# A nanobody against a Chloroflexota nucleotidyltransferase domain protein

The surface this nanobody covers is a largely hydrophobic helix face and a neighbouring strand of the target, a nucleotidyltransferase domain-containing protein from Chloroflexota. All structures and binding changes described here come from computer prediction, with no laboratory measurement.

Target sequence: MSRTVTMSDASRVAYWQQRQVEVKKRNQGLAKQARQDARQIAAFLAKHYGVQKVVLFGSLATGPFTADSDIDLAVAGLPVADFFQAYGELMALSDFIIDLKPLEKVDPHFYQRVMTQGEVIYEAIHSG

Starting nanobody: EVQLVESGGGLVQAGGSLRLSCVASGITVSDSIIAWYRQPPGNERDWVATINTVETYYADSVKGRFTVSRDNAKNTLYLQMNSLEPEDTATYYCWDFYDNIWGQGTLVTVSS

This is the structural model for those sequences.
Amino acid sequence: MSRTVTMSDASRVAYWQQRQVEVKKRNQGLAKQARQDARQIAAFLAKHYGVQKVVLFGSLATGPFTADSDIDLAVAGLPVADFFQAYGELMALSDFIIDLKPLEKVDPHFYQRVMTQGEVIYEAIHSG
Amino acid sequence: EVQLVESGGGLVQAGGSLRLSCVASGITVSDSIIAWYRQPPGNERDWVATINTVETYYADSVKGRFTVSRDNAKNTLYLQMNSLEPEDTATYYCWDFYDNIWGQGTLVTVSS
Repeated sequence: MSRTVTMSDASRVAYWQQRQVEVKKRNQGLAKQARQDARQIAAFLAKHYGVQKVVLFGSLATGPFTADSDIDLAVAGLPVADFFQAYGELMALSDFIIDLKPLEKVDPHFYQRVMTQGEVIYEAIHSG
Repeated sequence: EVQLVESGGGLVQAGGSLRLSCVASGITVSDSIIAWYRQPPGNERDWVATINTVETYYADSVKGRFTVSRDNAKNTLYLQMNSLEPEDTATYYCWDFYDNIWGQGTLVTVSS
């Protein structure tokens, strides 16, 4: 078994390393765009539907985010009657696939995971 | 594995009717929340109608013209489309809310 690194092997290692840097940079750019889209979606939901909270979860929140990743959002305060209309409208705000979950309709284990691992990107200020 | 398969699309004259089918496997339609969406050529996907375990909801643009129903024995949803207009031209998709699964779509073309 040879452990000798040749000029060809060193060139392949350097190429692979450069490719990994380029992939990471591309994925970081995708994640930045996806986060911008998520904030735009949250602002849209807040303005047009008066939602109470939007939570970012999944790979965009905890990594890694890639070209095949969804924007995973959970929303509180979006009535069922409005949900499907809102979902159709917000799809126009991003080229990424969006997975929108109403927090009131998820099972308790999913709810707990979202609230512990997710990032709140919008929360309404209640006055009372 | 959840699968949804739409069918029943085609060419129809304005004022006509068409019935679309969404055949489900891997889920039970009577226990599911399933929505119809449509994507006009070159445009965004728009919500059409939703059926859950209790009731149905419709987009304002289709109220009174479209009706969603289901046949639980065939595990199938239907979209009955009446009084069709050229603006109804689109690829129609059914969507499973819980699993975020789309069908492959069926094309409806409404000619003037």

Numbering is sequential along each chain rather than by an antibody scheme. Every mutation is in the binder and is made on the current lead, the best design so far.

## A35F

What does phenylalanine do in place of this CDR1 alanine? The variant ranks lower. Binder A35 packs against target F84, and the added ring may not fit there, as the model finds no reliable pose.

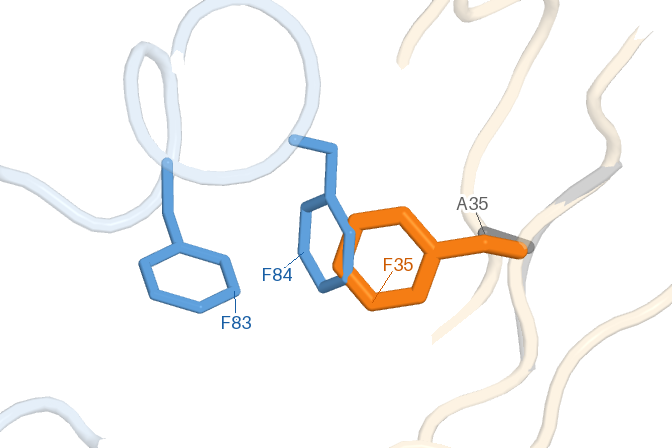
A35F overlaid on the earlier pose near target F83 and F84, with the old side chain gray, the new one orange and target residues blue. Each close-up shows one of several predicted models, with close polar atoms joined by dashes; the description keeps to bonds found in a majority of the models.

## F97L

Can leucine stand in for phenylalanine in CDR3? Predicted affinity falls. Binder F97 rests on target F83, F84 and P102. The variant's placement is uncertain, but a shorter, branched side chain may fit that patch poorly.

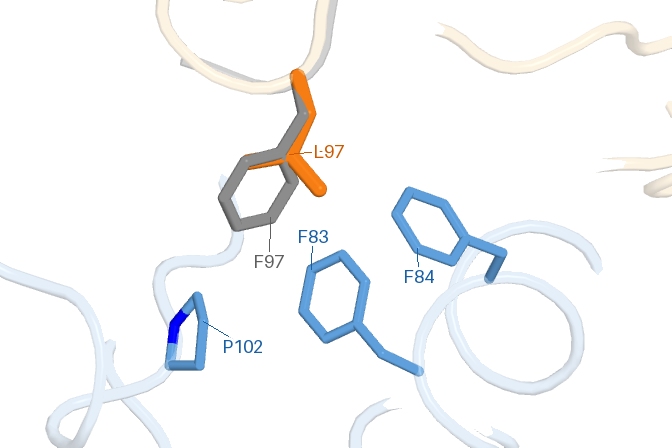
F97L overlaid on the earlier pose near target F83, F84 and P102.

## T50P

How does proline fare at this CDR2 position? It is computed to be unfavorable. Binder T50 touches target F84, and no dependable pose emerges with proline, which may distort the local backbone.

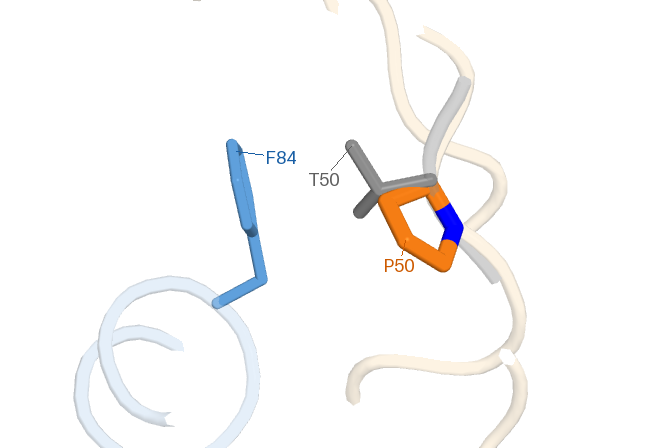
T50P overlaid on the earlier pose near target F84.

## I33Y

What if this CDR1 isoleucine becomes tyrosine? The variant is less likely to bind, by the model, and its pose is uncertain. Binder I33 also lies against target F84, where a long aromatic side chain may be too bulky.

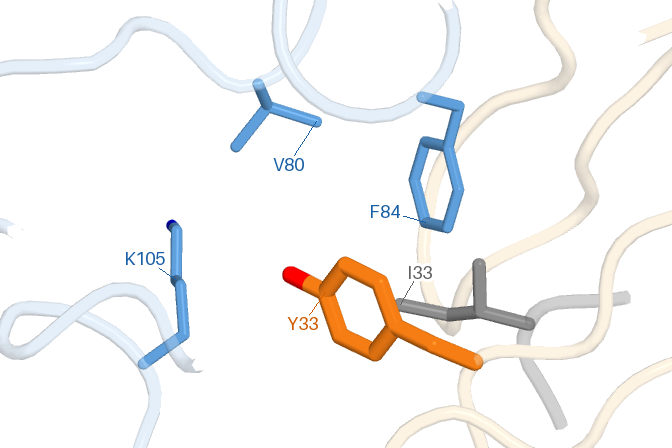
I33Y with target V80, F84 and K105.

## N52W

What follows from placing tryptophan in CDR2? The variant comes out ahead in the prediction. Binder N52 has no consistent contact, whereas W52 packs against target V80, F84 and K105, plausibly extending the interface at its edge. Binder Y37 also trades packing on target M91 for packing on F84. N52W joins the current lead.

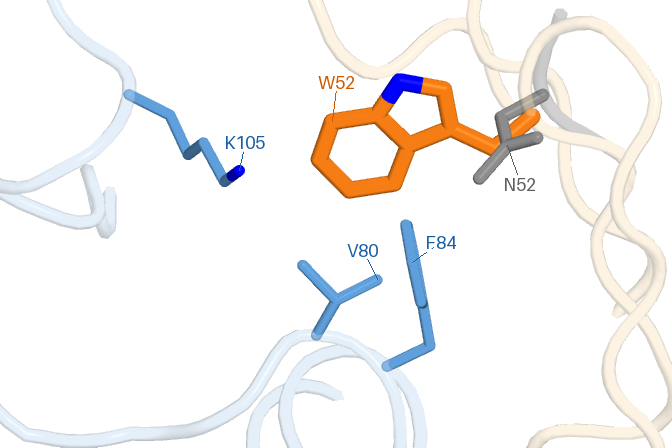
N52W with target V80, F84 and K105.

## Y57N

Can asparagine replace this CDR2 tyrosine? Predicted affinity falls sharply. Binder Y57 covers target V80 and A81, a nonpolar spot that a short amide probably cannot shield. The variant cannot be placed with confidence.

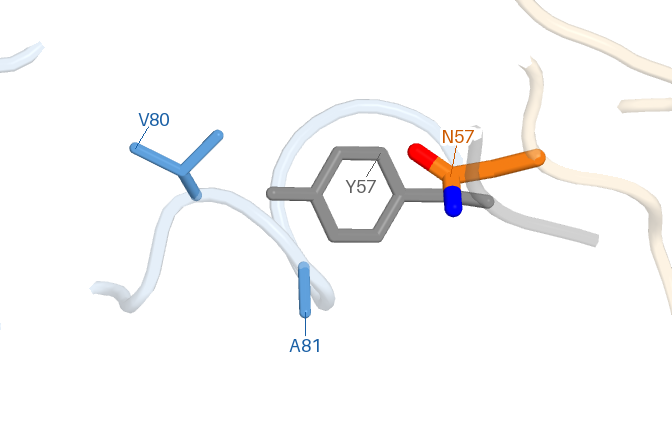
Y57N with target V80 and A81.

## W52F/Y57F

What happens when both CDR2 aromatics become phenylalanine? The pair ranks far lower, with no trustworthy pose. Binder W52 packs on target V80, F84 and K105, and Y57 on V80 and A81. The smaller ring at 52, the missing hydroxyl at 57, or both could be responsible.

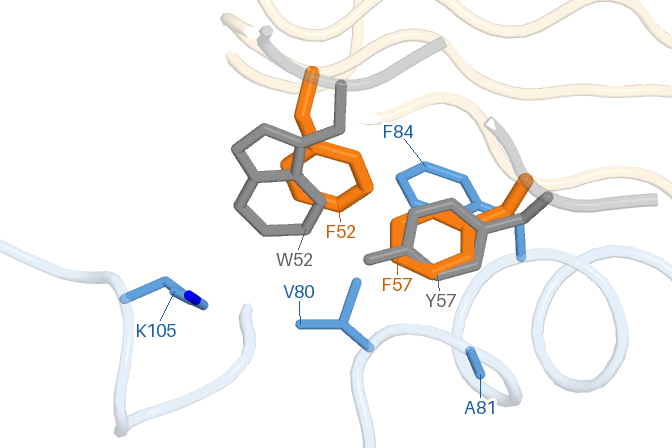
W52F/Y57F with target V80, A81, F84 and K105.

## T50L

How does leucine compare with threonine here? It comes out far behind in the prediction. Where binder T50 meets target F84, leucine adds bulk and removes a hydroxyl. Either could matter, and the pose is too uncertain to tell.

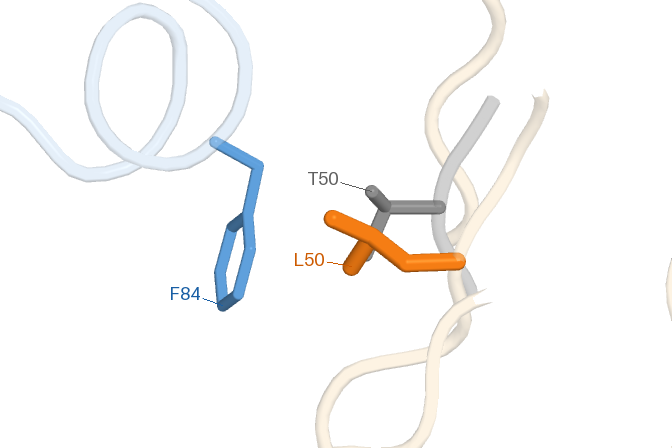
T50L with target F84.

## I34L/T53D

What comes of pairing leucine in CDR1 with aspartate in CDR2? The variant is more likely to bind, by the model. Neither position touches the target consistently, before or after. Elsewhere, binder Y37 regains target M91, while A35 and Y37 lose packing on F84. These shifts do not explain the gain, and neither mutation can be credited alone. Both enter the current lead.

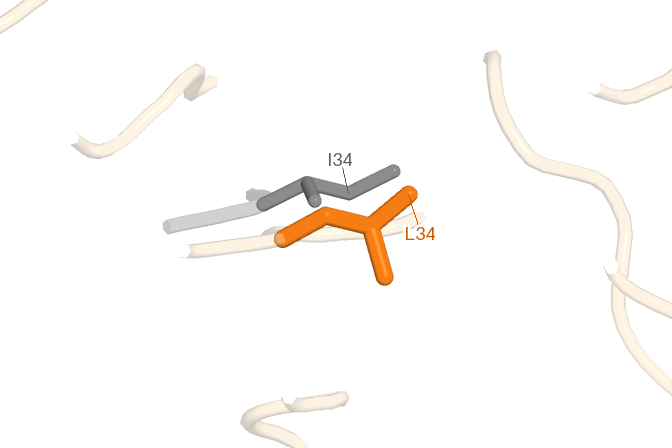
I34L, with no target residue close enough to be drawn.

## N100L

What if this CDR3 asparagine becomes leucine? Predicted affinity is essentially unchanged. Binder N100 hydrogen-bonds to target Y87 and the backbone of I98. L100 gives up both bonds and packs against target D99, while binder Y98 loses its backbone hydrogen bond to target K101. Packing may offset the lost bonds. The current lead keeps N100.

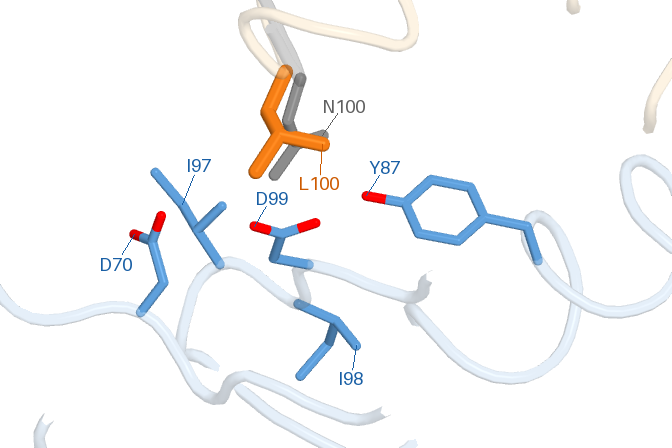
N100L with target D70, Y87, I97, I98 and D99.

## W52E

How does glutamate compare with tryptophan at this position? The two rank about level. In the current lead, binder W52 packs on target V80 and K105, whereas E52 forms a salt bridge with K105. Charge pairing seems able to substitute for packing here. W52 stays.

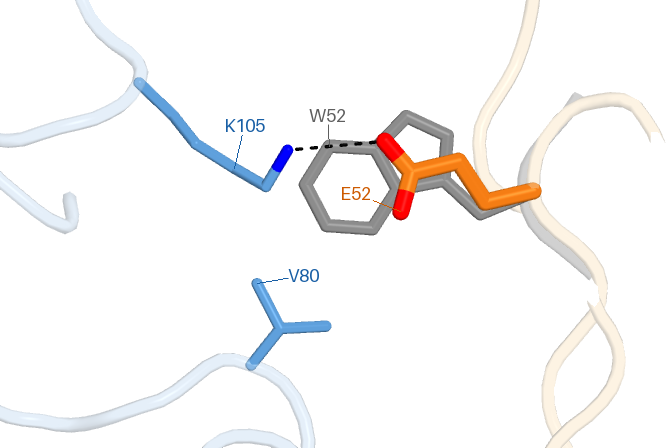
W52E with target V80 and K105.

## A35Y

What does tyrosine do in place of the CDR1 alanine? It is computed to be strongly unfavorable and yields no reliable pose. Binder A35 now only grazes target F84, yet the results with both phenylalanine and tyrosine suggest that the gap cannot hold a ring.

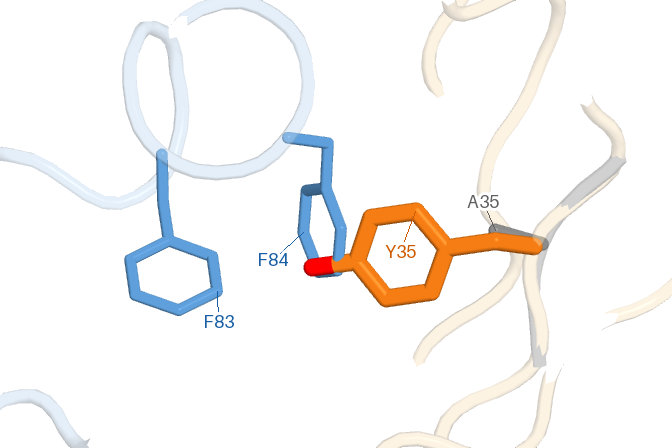
A35Y overlaid on the earlier pose near target F83 and F84.

## T50P

How does proline fare now that the current lead carries N52W/I34L/T53D? The variant ranks far lower and again has no clear placement. Binder T50 still contacts target F84, and the nearby mutations apparently do nothing to accommodate proline.

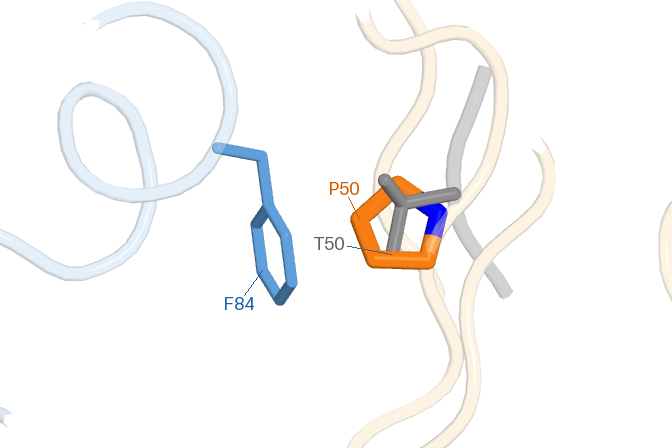
T50P with target F84.

## T50W

What about tryptophan at the same position? The variant is much less likely to bind, by the model, and its pose is unresolved. Proline, leucine and tryptophan all trail binder T50, suggesting that the spot beside target F84 depends on threonine's compact shape, its hydroxyl or its backbone preferences.

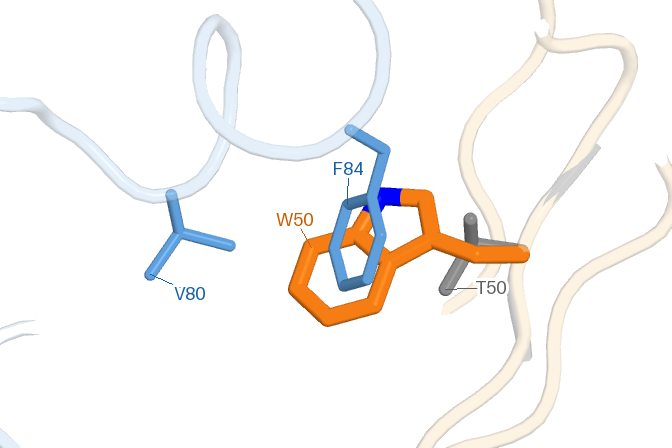
T50W overlaid on the earlier pose near target V80 and F84.

## F97M

Can methionine stand in for the CDR3 phenylalanine? Predicted affinity rises substantially. In the current lead, binder F97 packs on target F83 and P102 but no longer on F84. M97 reaches all three and keeps the backbone hydrogen bond to target K101. Its flexible, unbranched chain may follow this surface better than a rigid ring or the branched leucine tried in the starting design. F97M is carried forward.

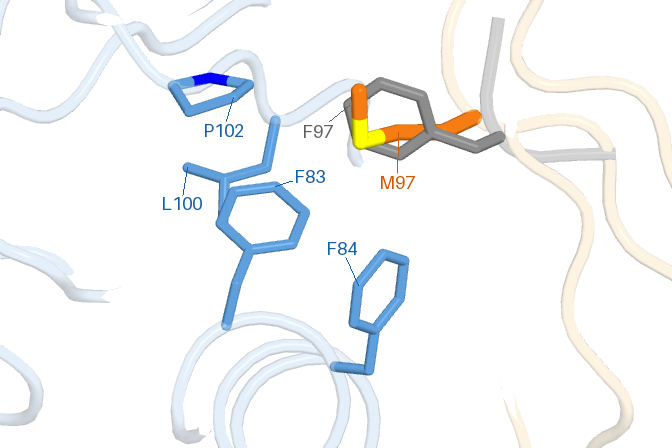
F97M with target F83, F84, L100 and P102.

## M97F/N100E

What happens when phenylalanine returns alongside a glutamate in CDR3? The variant comes out far behind in the prediction, without a dependable pose. It gives up binder M97, which spans target F83, F84 and P102, and N100, which bonds to target Y87 and I98 and packs on D99. Undoing F97M probably accounts for some of the loss. Glutamate might also repel target D99, but its effect is not isolated.

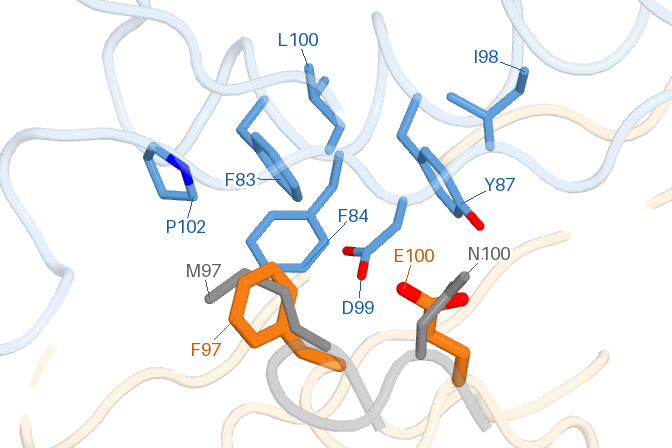
M97F/N100E with target F83, F84, Y87, I98, D99, L100 and P102.

## The resulting design

The best design overall carries I34L/N52W/T53D/F97M. It ranks far higher than the start, and its predicted interface is moderately confident.

Final nanobody: EVQLVESGGGLVQAGGSLRLSCVASGITVSDSILAWYRQPPGNERDWVATIWDVETYYADSVKGRFTVSRDNAKNTLYLQMNSLEPEDTATYYCWDMYDNIWGQGTLVTVSS

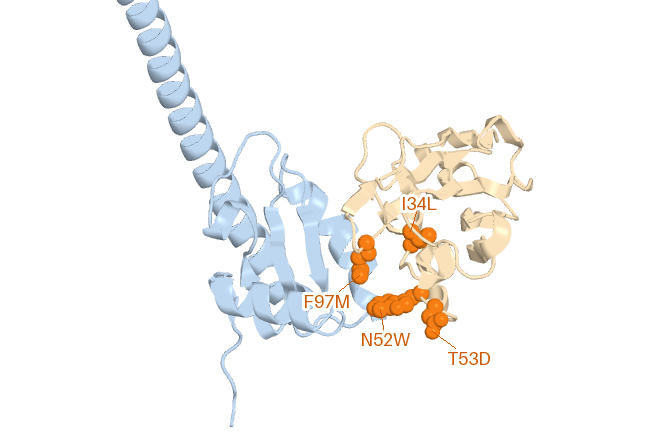
The whole final complex, with the target pale blue, the binder pale orange and side chains that differ from the start as orange spheres.

## What this target wants from a binder

The predictions favor a close-fitting, mostly nonpolar cradle for target F84, built from binder I33, A35, W47, T50, W95 and M97. Binder Y37 hydrogen-bonds to the F84 backbone and, with E44 and W102, covers the helix at target G88, M91 and A92. Those three binder residues, W47 and W95 are never varied, so their importance is inferred from contacts alone.

The model prefers flexible methionine at binder position 97 and keeps tyrosine at 57, over target V80. There is more freedom at the edges. Position 52 can meet target K105 with tryptophan or glutamate, and position 100 can hydrogen-bond through asparagine or pack through leucine. I34L/T53D is favored as a pair, without direct contact.

The predictions argue against aromatic rings at binder positions 33 and 35, proline or larger hydrophobic residues at 50, asparagine at 57 and leucine at 97, as well as the pairs W52F/Y57F and M97F/N100E. Around target F84, they favor a matching shape over added bulk.